Student: The target is Autophagy-related protein 8B, from Embryophyta: MAKSSFKLDHTLERRQAEANRIREKYSDRIPVIVEKAERSDIPDIDKKKYLVPADLTVGQFVYVVRKRIKLSPEKAIFIFVKNTLPPTAALMSAIYEENKDEDGFLYMTYSGENTFGLL

The starting binder is: SDEDFAKMAKSVILVNDFLWTVIFGSPESRRKAAEEIKRILKDNPDLDPDAREILEEILAELEKLLKEAQ

Predicted starting complex, target first:
């Protein structure tokens, strides 16, 4: 997704300071920003900022997001990093190191559809 | 296992806002978080042991920070 609401609402300096404080206090946790894809009818998330264990898998984090948005079990959810579906078995720490933003956060977008036809 | 998968994910959900409050909370927000954790621990005697341990660690950190603010 081209633009993040979190990035639009906060300066780079403020975002960097926040991520630095998180990593200093909880070095074994990954700071993640989760946002809904613009055109998806999937429920909004009430909390976009997460501190996840470094050894949490992507699949476990998808479950966290499902529960947070109270998504019905029969409904699909897809979570993207830089417009690509990350492997569900990958560790969040590995995704973070490869994909972290310059501000120190990992950005993820969720949708009810696979927007890029990767399936 | 599926049970371990769900327990880890539920732990993330349960503790997330408390972790943010440890780092960025005002003394007021930290005090409220500490009281809420105490209530959760009291009201849920069958809480998953791993989740209980994490909440107890967060509570201890909150109480330390509140003592330092006095």
């Amino acid at each position: 997704m081209a633009k993040s609401s979190f990035k639009l609402d906060h300066t780079l300096e403020r975002r960097q300071a926040e991520a630095n404080r998180i990593r200093e206090k909880y070095s074994d946790r990954i700071p993640v920003i989760v946002e809904k894809a613009e055109r998806s009818d999937i429920p909004d998330i009430d909390k976009k900022k997460y501190l996840v264990p470094a050894d949490l898998t992507v699949g476990q984090f998808v479950y966290v997001v499902r529960k947070r948005i109270k998504l019905s079990p029969e409904k699909a959810i897809f979570i993207f990093v830089k417009n690509t579906l990350p492997p569900t078995a990958a560790l969040m720490s590995a995704i973070y190191e490869e994909n972290k933003d310059e501000d120190g956060f990992l950005y993820m977008t969720y949708s009810g559809e696979n927007t890029f036809g990767l399936l | 296992s599926d049970e371990d998968f769900a327990k880890m994910a539920k732990s993330v959900i349960l503790v997330n806002d408390f972790l943010w409050t440890v780092i960025f909370g005002s003394p007021e927000s930290r005090r409220k978080a500490a009281e809420e954790i105490k209530r959760i621990l009291k009201d849920n005697p069958d809480l998953d042991p791993d989740a209980r341990e994490i909440l107890e660690e967060i509570l201890a950190e909150l109480e330390k920070l509140l003592k330092e603010a006095q």

Tutor: All structures and binding effects here are computed estimates, untested by experiment.

Student: In the binder's first helix, V12 packs against target P53, L56 and V64. Is predicted binding worse or better with V12->A?

Tutor: Far worse. No reliable pose emerges. Alanine is probably too small to fill this hydrophobic patch.

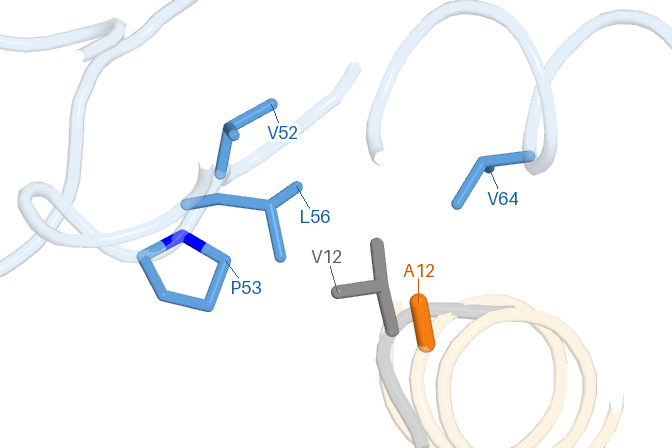
V12->A beside target P53, L56 and V64, with the old side chain gray, the new one orange and target residues blue. Dashes in these pictures mark polar contacts in a single prediction; the description keeps to bonds found in a majority of the models.

Student: Binder L19 rests on target Y26, R29 and L51. Is modeled binding preserved, improved or reduced following L19->R?

Tutor: Greatly reduced, with no dependable placement of the binder. Arginine likely brings positive charge too near target R29 while giving up leucine's nonpolar fit.

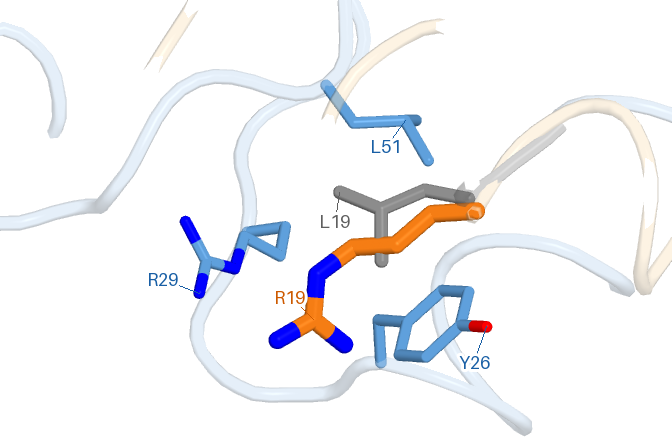
L19->R beside target Y26, R29 and L51.

Student: Binder N16 hydrogen-bonds to the target backbone at K49 and L51 and touches Y50; binder F24 lies against target E18, R21 and I22. Is N16->F with F24->W a predicted gain or loss?

Tutor: Seemingly a large loss, leaving the pose uncertain. Phenylalanine cannot make asparagine's hydrogen bonds, and tryptophan may crowd its site, but either mutation could be responsible.

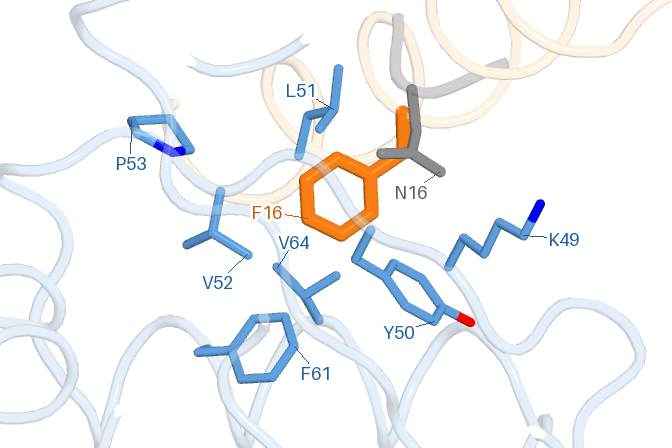
N16->F beside target K49, Y50 and L51.

Student: Binder I13 touches target V64 and K67, and L19 sits on target Y26, R29 and L51. If we make I13->F and L19->F, do we lose affinity?

Tutor: Yes, predicted affinity falls sharply. F19 keeps leucine's partners, but F13 shifts to target R68, and binder W20 loses a hydrogen bond to the target's K49 backbone. The rings may unsettle the helix's fit, though their effects can't be separated.

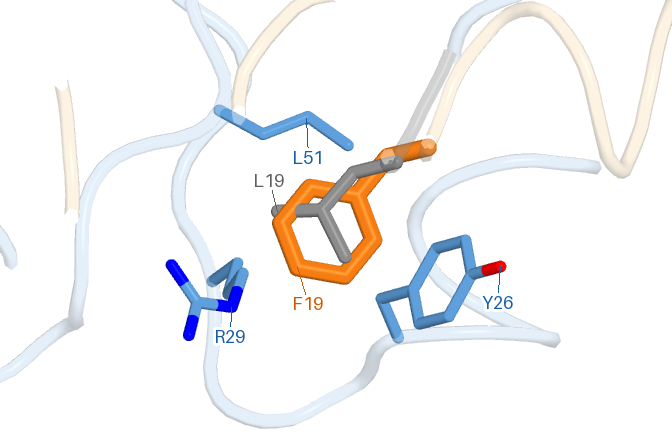
L19->F beside target Y26, R29 and L51.

Student: Binder F5 packs against target G59, Q60 and Y63, while N16 bonds to the target backbone. Is predicted binding worse or better with F5->Y and N16->A?

Tutor: Far worse, and no convincing complex forms. Losing asparagine's hydrogen bonds is again a plausible cause, but tyrosine may contribute.

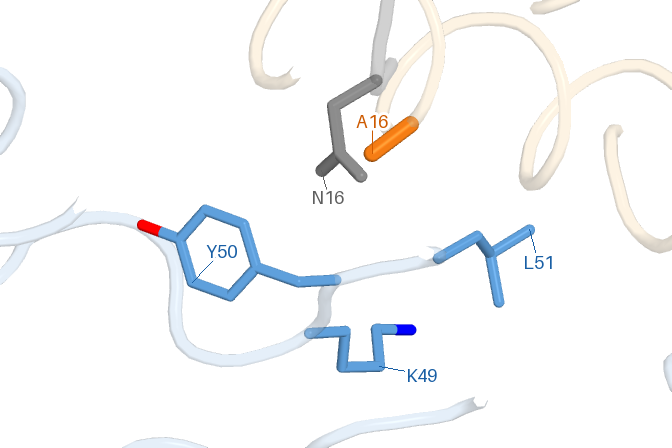
N16->A beside target K49, Y50 and L51.

Student: Binder V22 touches target Y26, and F5 meets target G59, Q60 and Y63. Is modeled binding preserved, improved or reduced following F5->W and V22->L?

Tutor: Reduced. W5 keeps the same partners, but L22 only grazes target Y26. Binder I23 also loses target I22 and K25, and binder F24 loses target R21. Either larger side chain might be displacing that end of the helix.

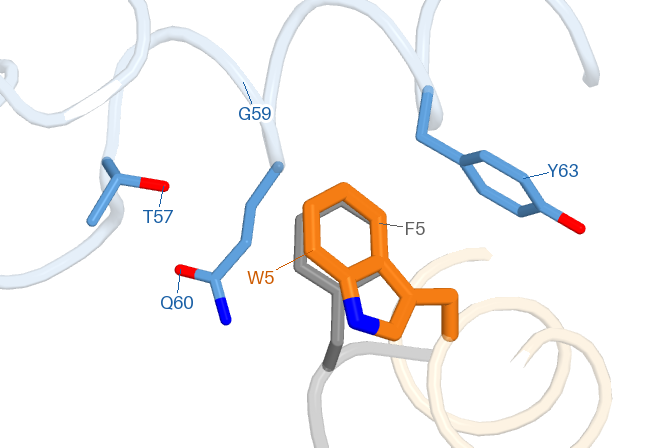
F5->W beside target G59, Q60 and Y63.

Student: Binder I54, in the third helix, has no steady target contact. Is I54->Q, together with F5->L against target G59, Q60 and Y63, a predicted gain or loss?

Tutor: Seemingly a gain, so this variant becomes the current lead. L5 retains target Q60 and Y63 while letting go of G59, and Q54 hydrogen-bonds to target R29. Glutamine's amide suits an arginine partner, but neither mutation can take sole credit.

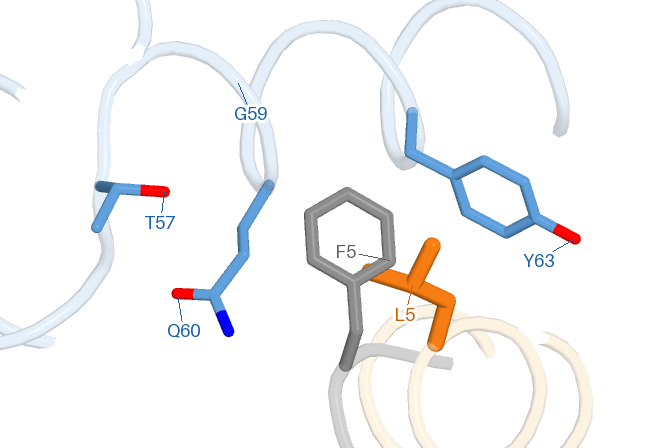
F5->L beside target G59, Q60 and Y63.

Student: In the current lead, M8 lies across target L56, Q60 and V64. If we make M8->F, do we lose affinity?

Tutor: Yes, predicted affinity falls. F8 touches only target Q60, and binder V12 loses target P53. A rigid ring probably cannot follow this surface as flexible methionine does.

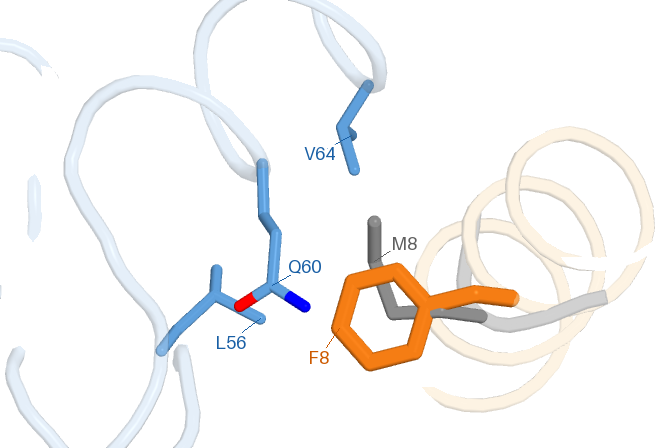
M8->F beside target L56, Q60 and V64.

Student: Binder L5 touches target Q60 and Y63. Is predicted binding worse or better with L5->I?

Tutor: Neither; it is about unchanged, and we keep leucine. I5 holds target Y63 but drops Q60, suggesting some tolerance for different nonpolar shapes here.

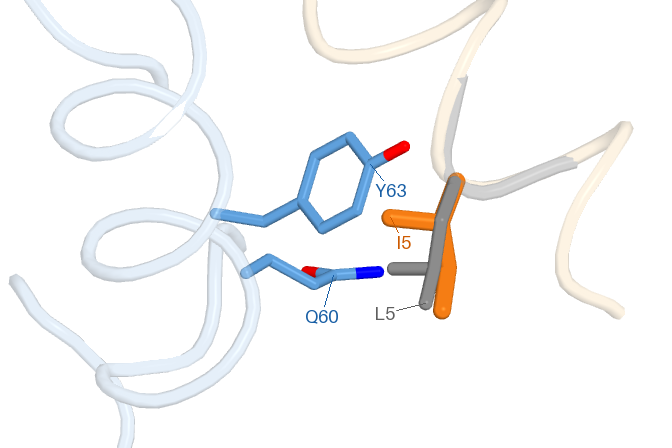
L5->I beside target Q60 and Y63.

Student: Back at L19, against target Y26, R29 and L51, is modeled binding preserved, improved or reduced following L19->H?

Tutor: Reduced, although H19 keeps those partners and adds a hydrogen bond to target Y26. The site seems to prefer leucine's shape and nonpolar character to a polar ring.

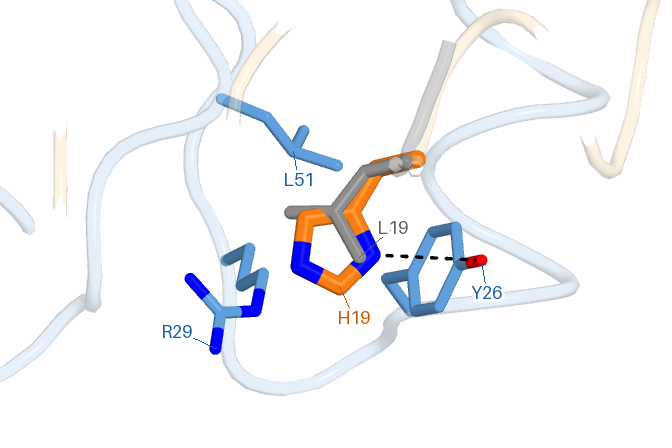
L19->H beside target Y26, R29 and L51.

Student: Binder W20 nestles among target E18, I22, K49, L51 and F105. Is W20->K a predicted gain or loss?

Tutor: Seemingly a large loss, with no trustworthy pose. Slender, charged lysine probably cannot replace a broad ring in this largely hydrophobic pocket.

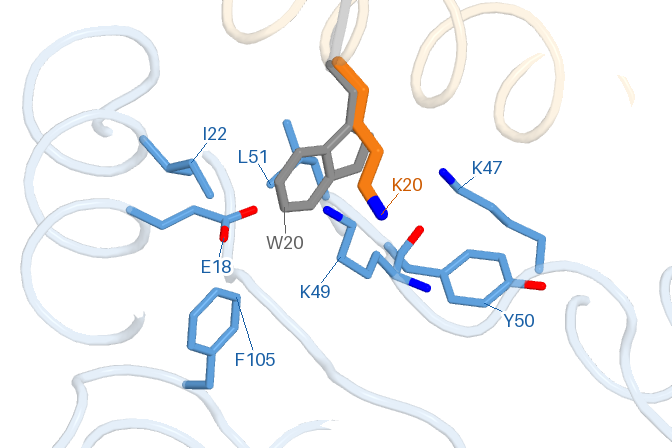
W20->K, laid onto the earlier design's pose, beside target E18, I22, K49, L51 and F105.

Student: Binder A9 touches target Y63 and V64, and E61, in the third helix, forms a salt bridge with target K25. If we make A9->E and E61->D, do we lose affinity?

Tutor: Yes, predicted affinity falls. D61 keeps the salt bridge. E9 keeps alanine's partners and reaches target K67, which binder I13 loses. Glutamate may be intruding on its neighbor's packing, though both mutations are in play.

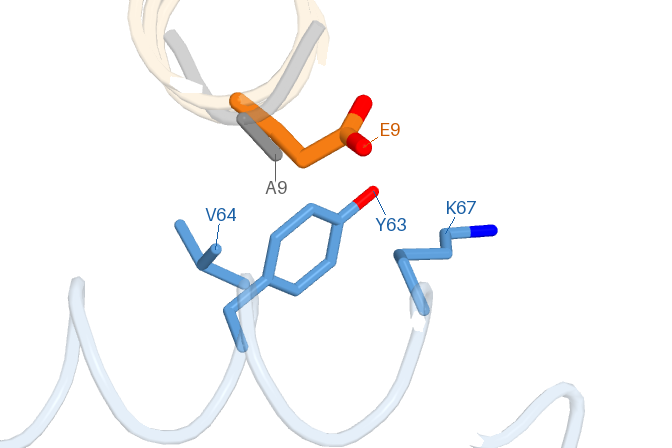
A9->E beside target Y63, V64 and K67.

Student: With A9->E alone, on that Y63 and V64 patch of the target, is predicted binding worse or better than the current lead's?

Tutor: Far worse. E9 touches target Y63 and K67 but loses V64, and binder I13 again loses K67. This spot appears to favor something small and nonpolar. The contacts don't settle why the variant that also had E61->D suffers less.

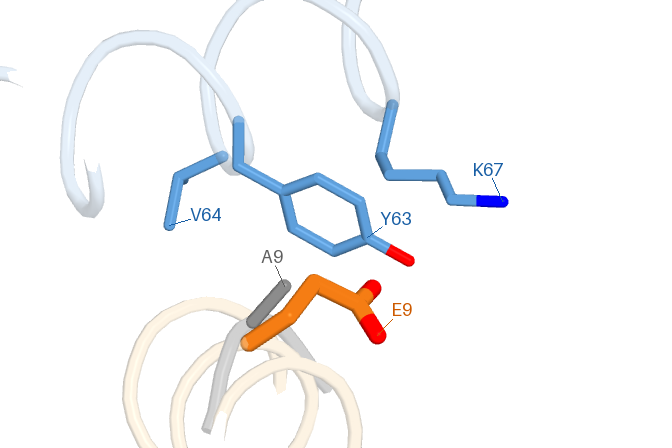
A9->E alone beside target Y63, V64 and K67.

Student: Binder I13 now packs against target V64, K67 and R68. Is modeled binding preserved, improved or reduced following I13->V?

Tutor: Reduced. V13 merely brushes target V64 and R68. Being a carbon shorter, it probably lacks the reach to pack firmly.

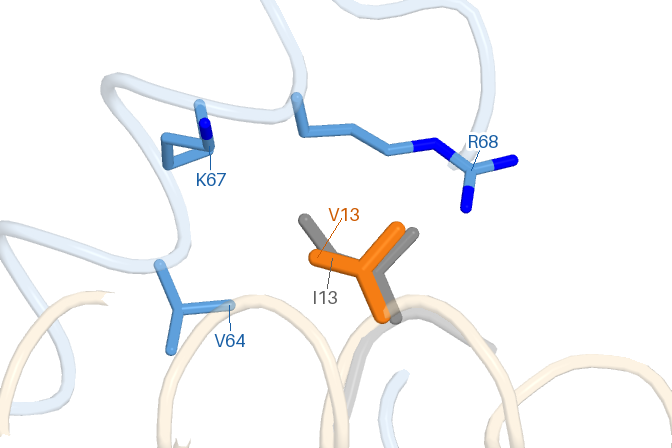
I13->V beside target V64, K67 and R68.

Student: Binder I23 touches target R21, I22, K25 and Y26, and its backbone hydrogen-bonds to R21. Binder E61 pairs with target K25. Is I23->M with E61->Y a predicted gain or loss?

Tutor: Seemingly a loss. M23 keeps the hydrogen bond but loses target I22, and Y61 touches target K25 without a salt bridge. Either may outweigh the additions: binder D17 forms a salt bridge with target R68, and binder W20 meets target Y50.

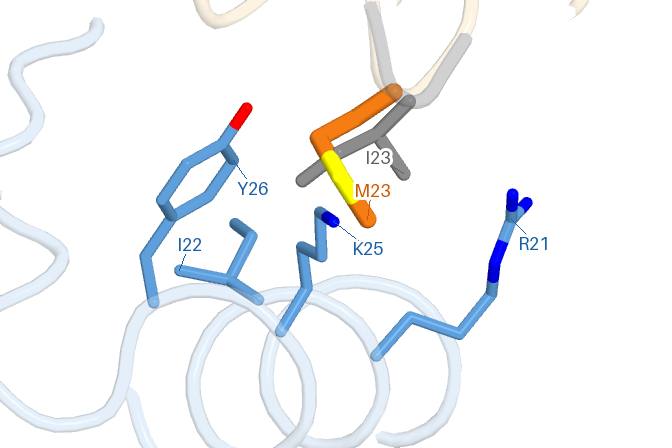
I23->M beside target R21, I22, K25 and Y26.

Student: If we make I23->V, against the same target R21, I22, K25 and Y26, do we lose affinity?

Tutor: No, we are predicted to gain it, and this becomes the current lead. V23 keeps all of isoleucine's contacts. Binder W20 gains target Y50, while binder V12 loses target P53. A compact, branched side chain may seat the helix better, but the contacts don't clearly explain the gain.

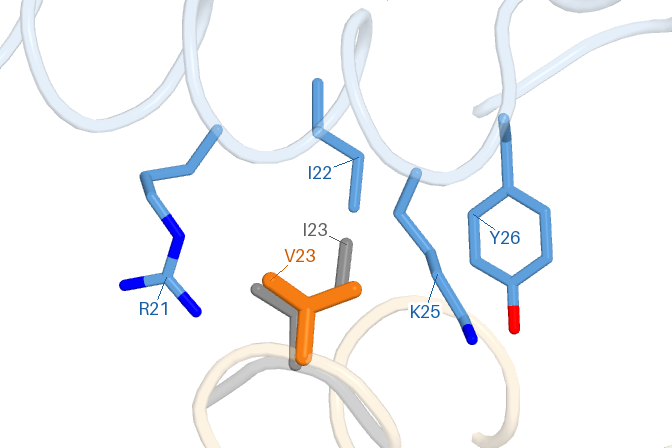
I23->V beside target R21, I22, K25 and Y26.

Student: Binder L19 still rests on target Y26, R29 and L51, and E61 pairs with target K25. Is predicted binding worse or better with L19->F and E61->A?

Tutor: Worse. F19 keeps those partners, while A61 has no lasting target contact. The missing salt bridge, the bulkier ring or both could explain it.

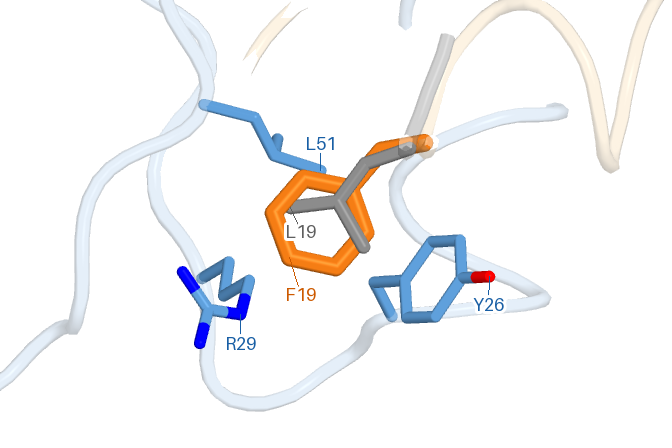
L19->F beside target Y26, R29 and L51.

Student: Binder A6 just skims target Y63, and V23 touches target R21, I22, K25 and Y26. Is modeled binding preserved, improved or reduced following A6->D and V23->M?

Tutor: Reduced, even though D6 forms a salt bridge with target K67 and binder W20 regains its hydrogen bond to the target's K49 backbone. M23 keeps its bond to target R21 but again misses I22. That hints at a poor fit for methionine, though it never appears alone.

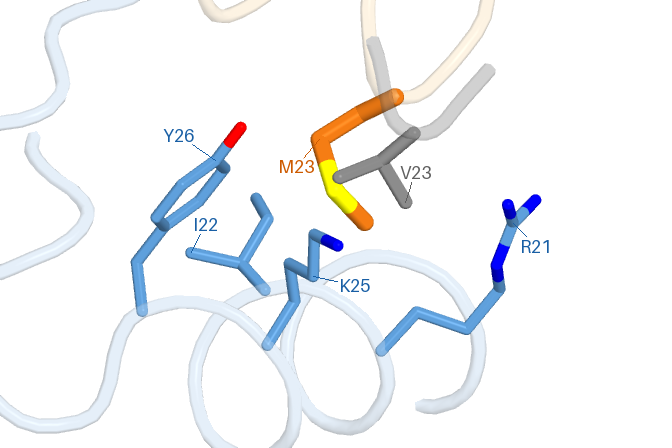
V23->M beside target R21, I22, K25 and Y26.

Student: Which design is best overall?

Tutor: The one carrying F5->L, I54->Q and I23->V. It is predicted to bind far better than the start, with a confidently modeled interface: SDEDLAKMAKSVILVNDFLWTVVFGSPESRRKAAEEIKRILKDNPDLDPDAREQLEEILAELEKLLKEAQ

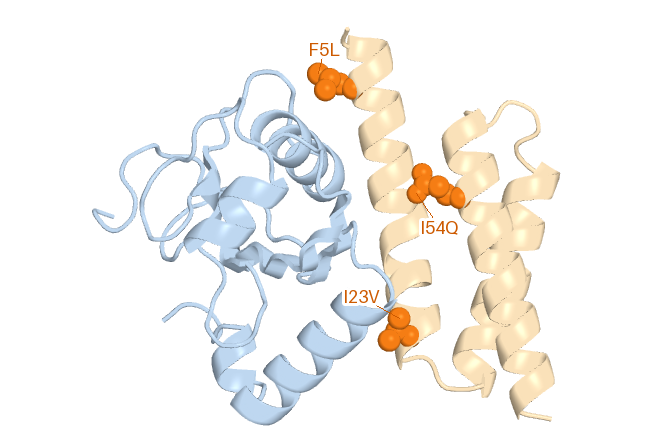
The final complex, with the target pale blue, the binder pale orange and side chains that differ from the start as orange spheres.

Student: What does this target want from a binder?

Tutor: The predictions favor a first helix with closely fitted nonpolar side chains. Binder W20 supplies a large ring for the target pocket around I22, L51 and F105, with binder F24 nearby. Leucine suits binder position 19, against target Y26, R29 and L51, and compact valine suits position 23.

Around target L56, Q60, Y63 and V64, the models favor leucine or isoleucine at binder position 5, flexible M8, small A9, and V12 and I13 left at full size.

The favored design also keeps polar links: binder N16 to the target's K49 and L51 backbone, and binder D17, Q54 and E61 to target K47, R29 and K25, respectively. None is tested in isolation, so their individual worth is less certain.

The predictions argue against glutamate at binder position 9, lysine at 20, arginine or histidine at 19, phenylalanine at 8, and shrinking 12 or 13. An extra hydrogen bond or salt bridge doesn't ensure a predicted gain, especially when packing suffers.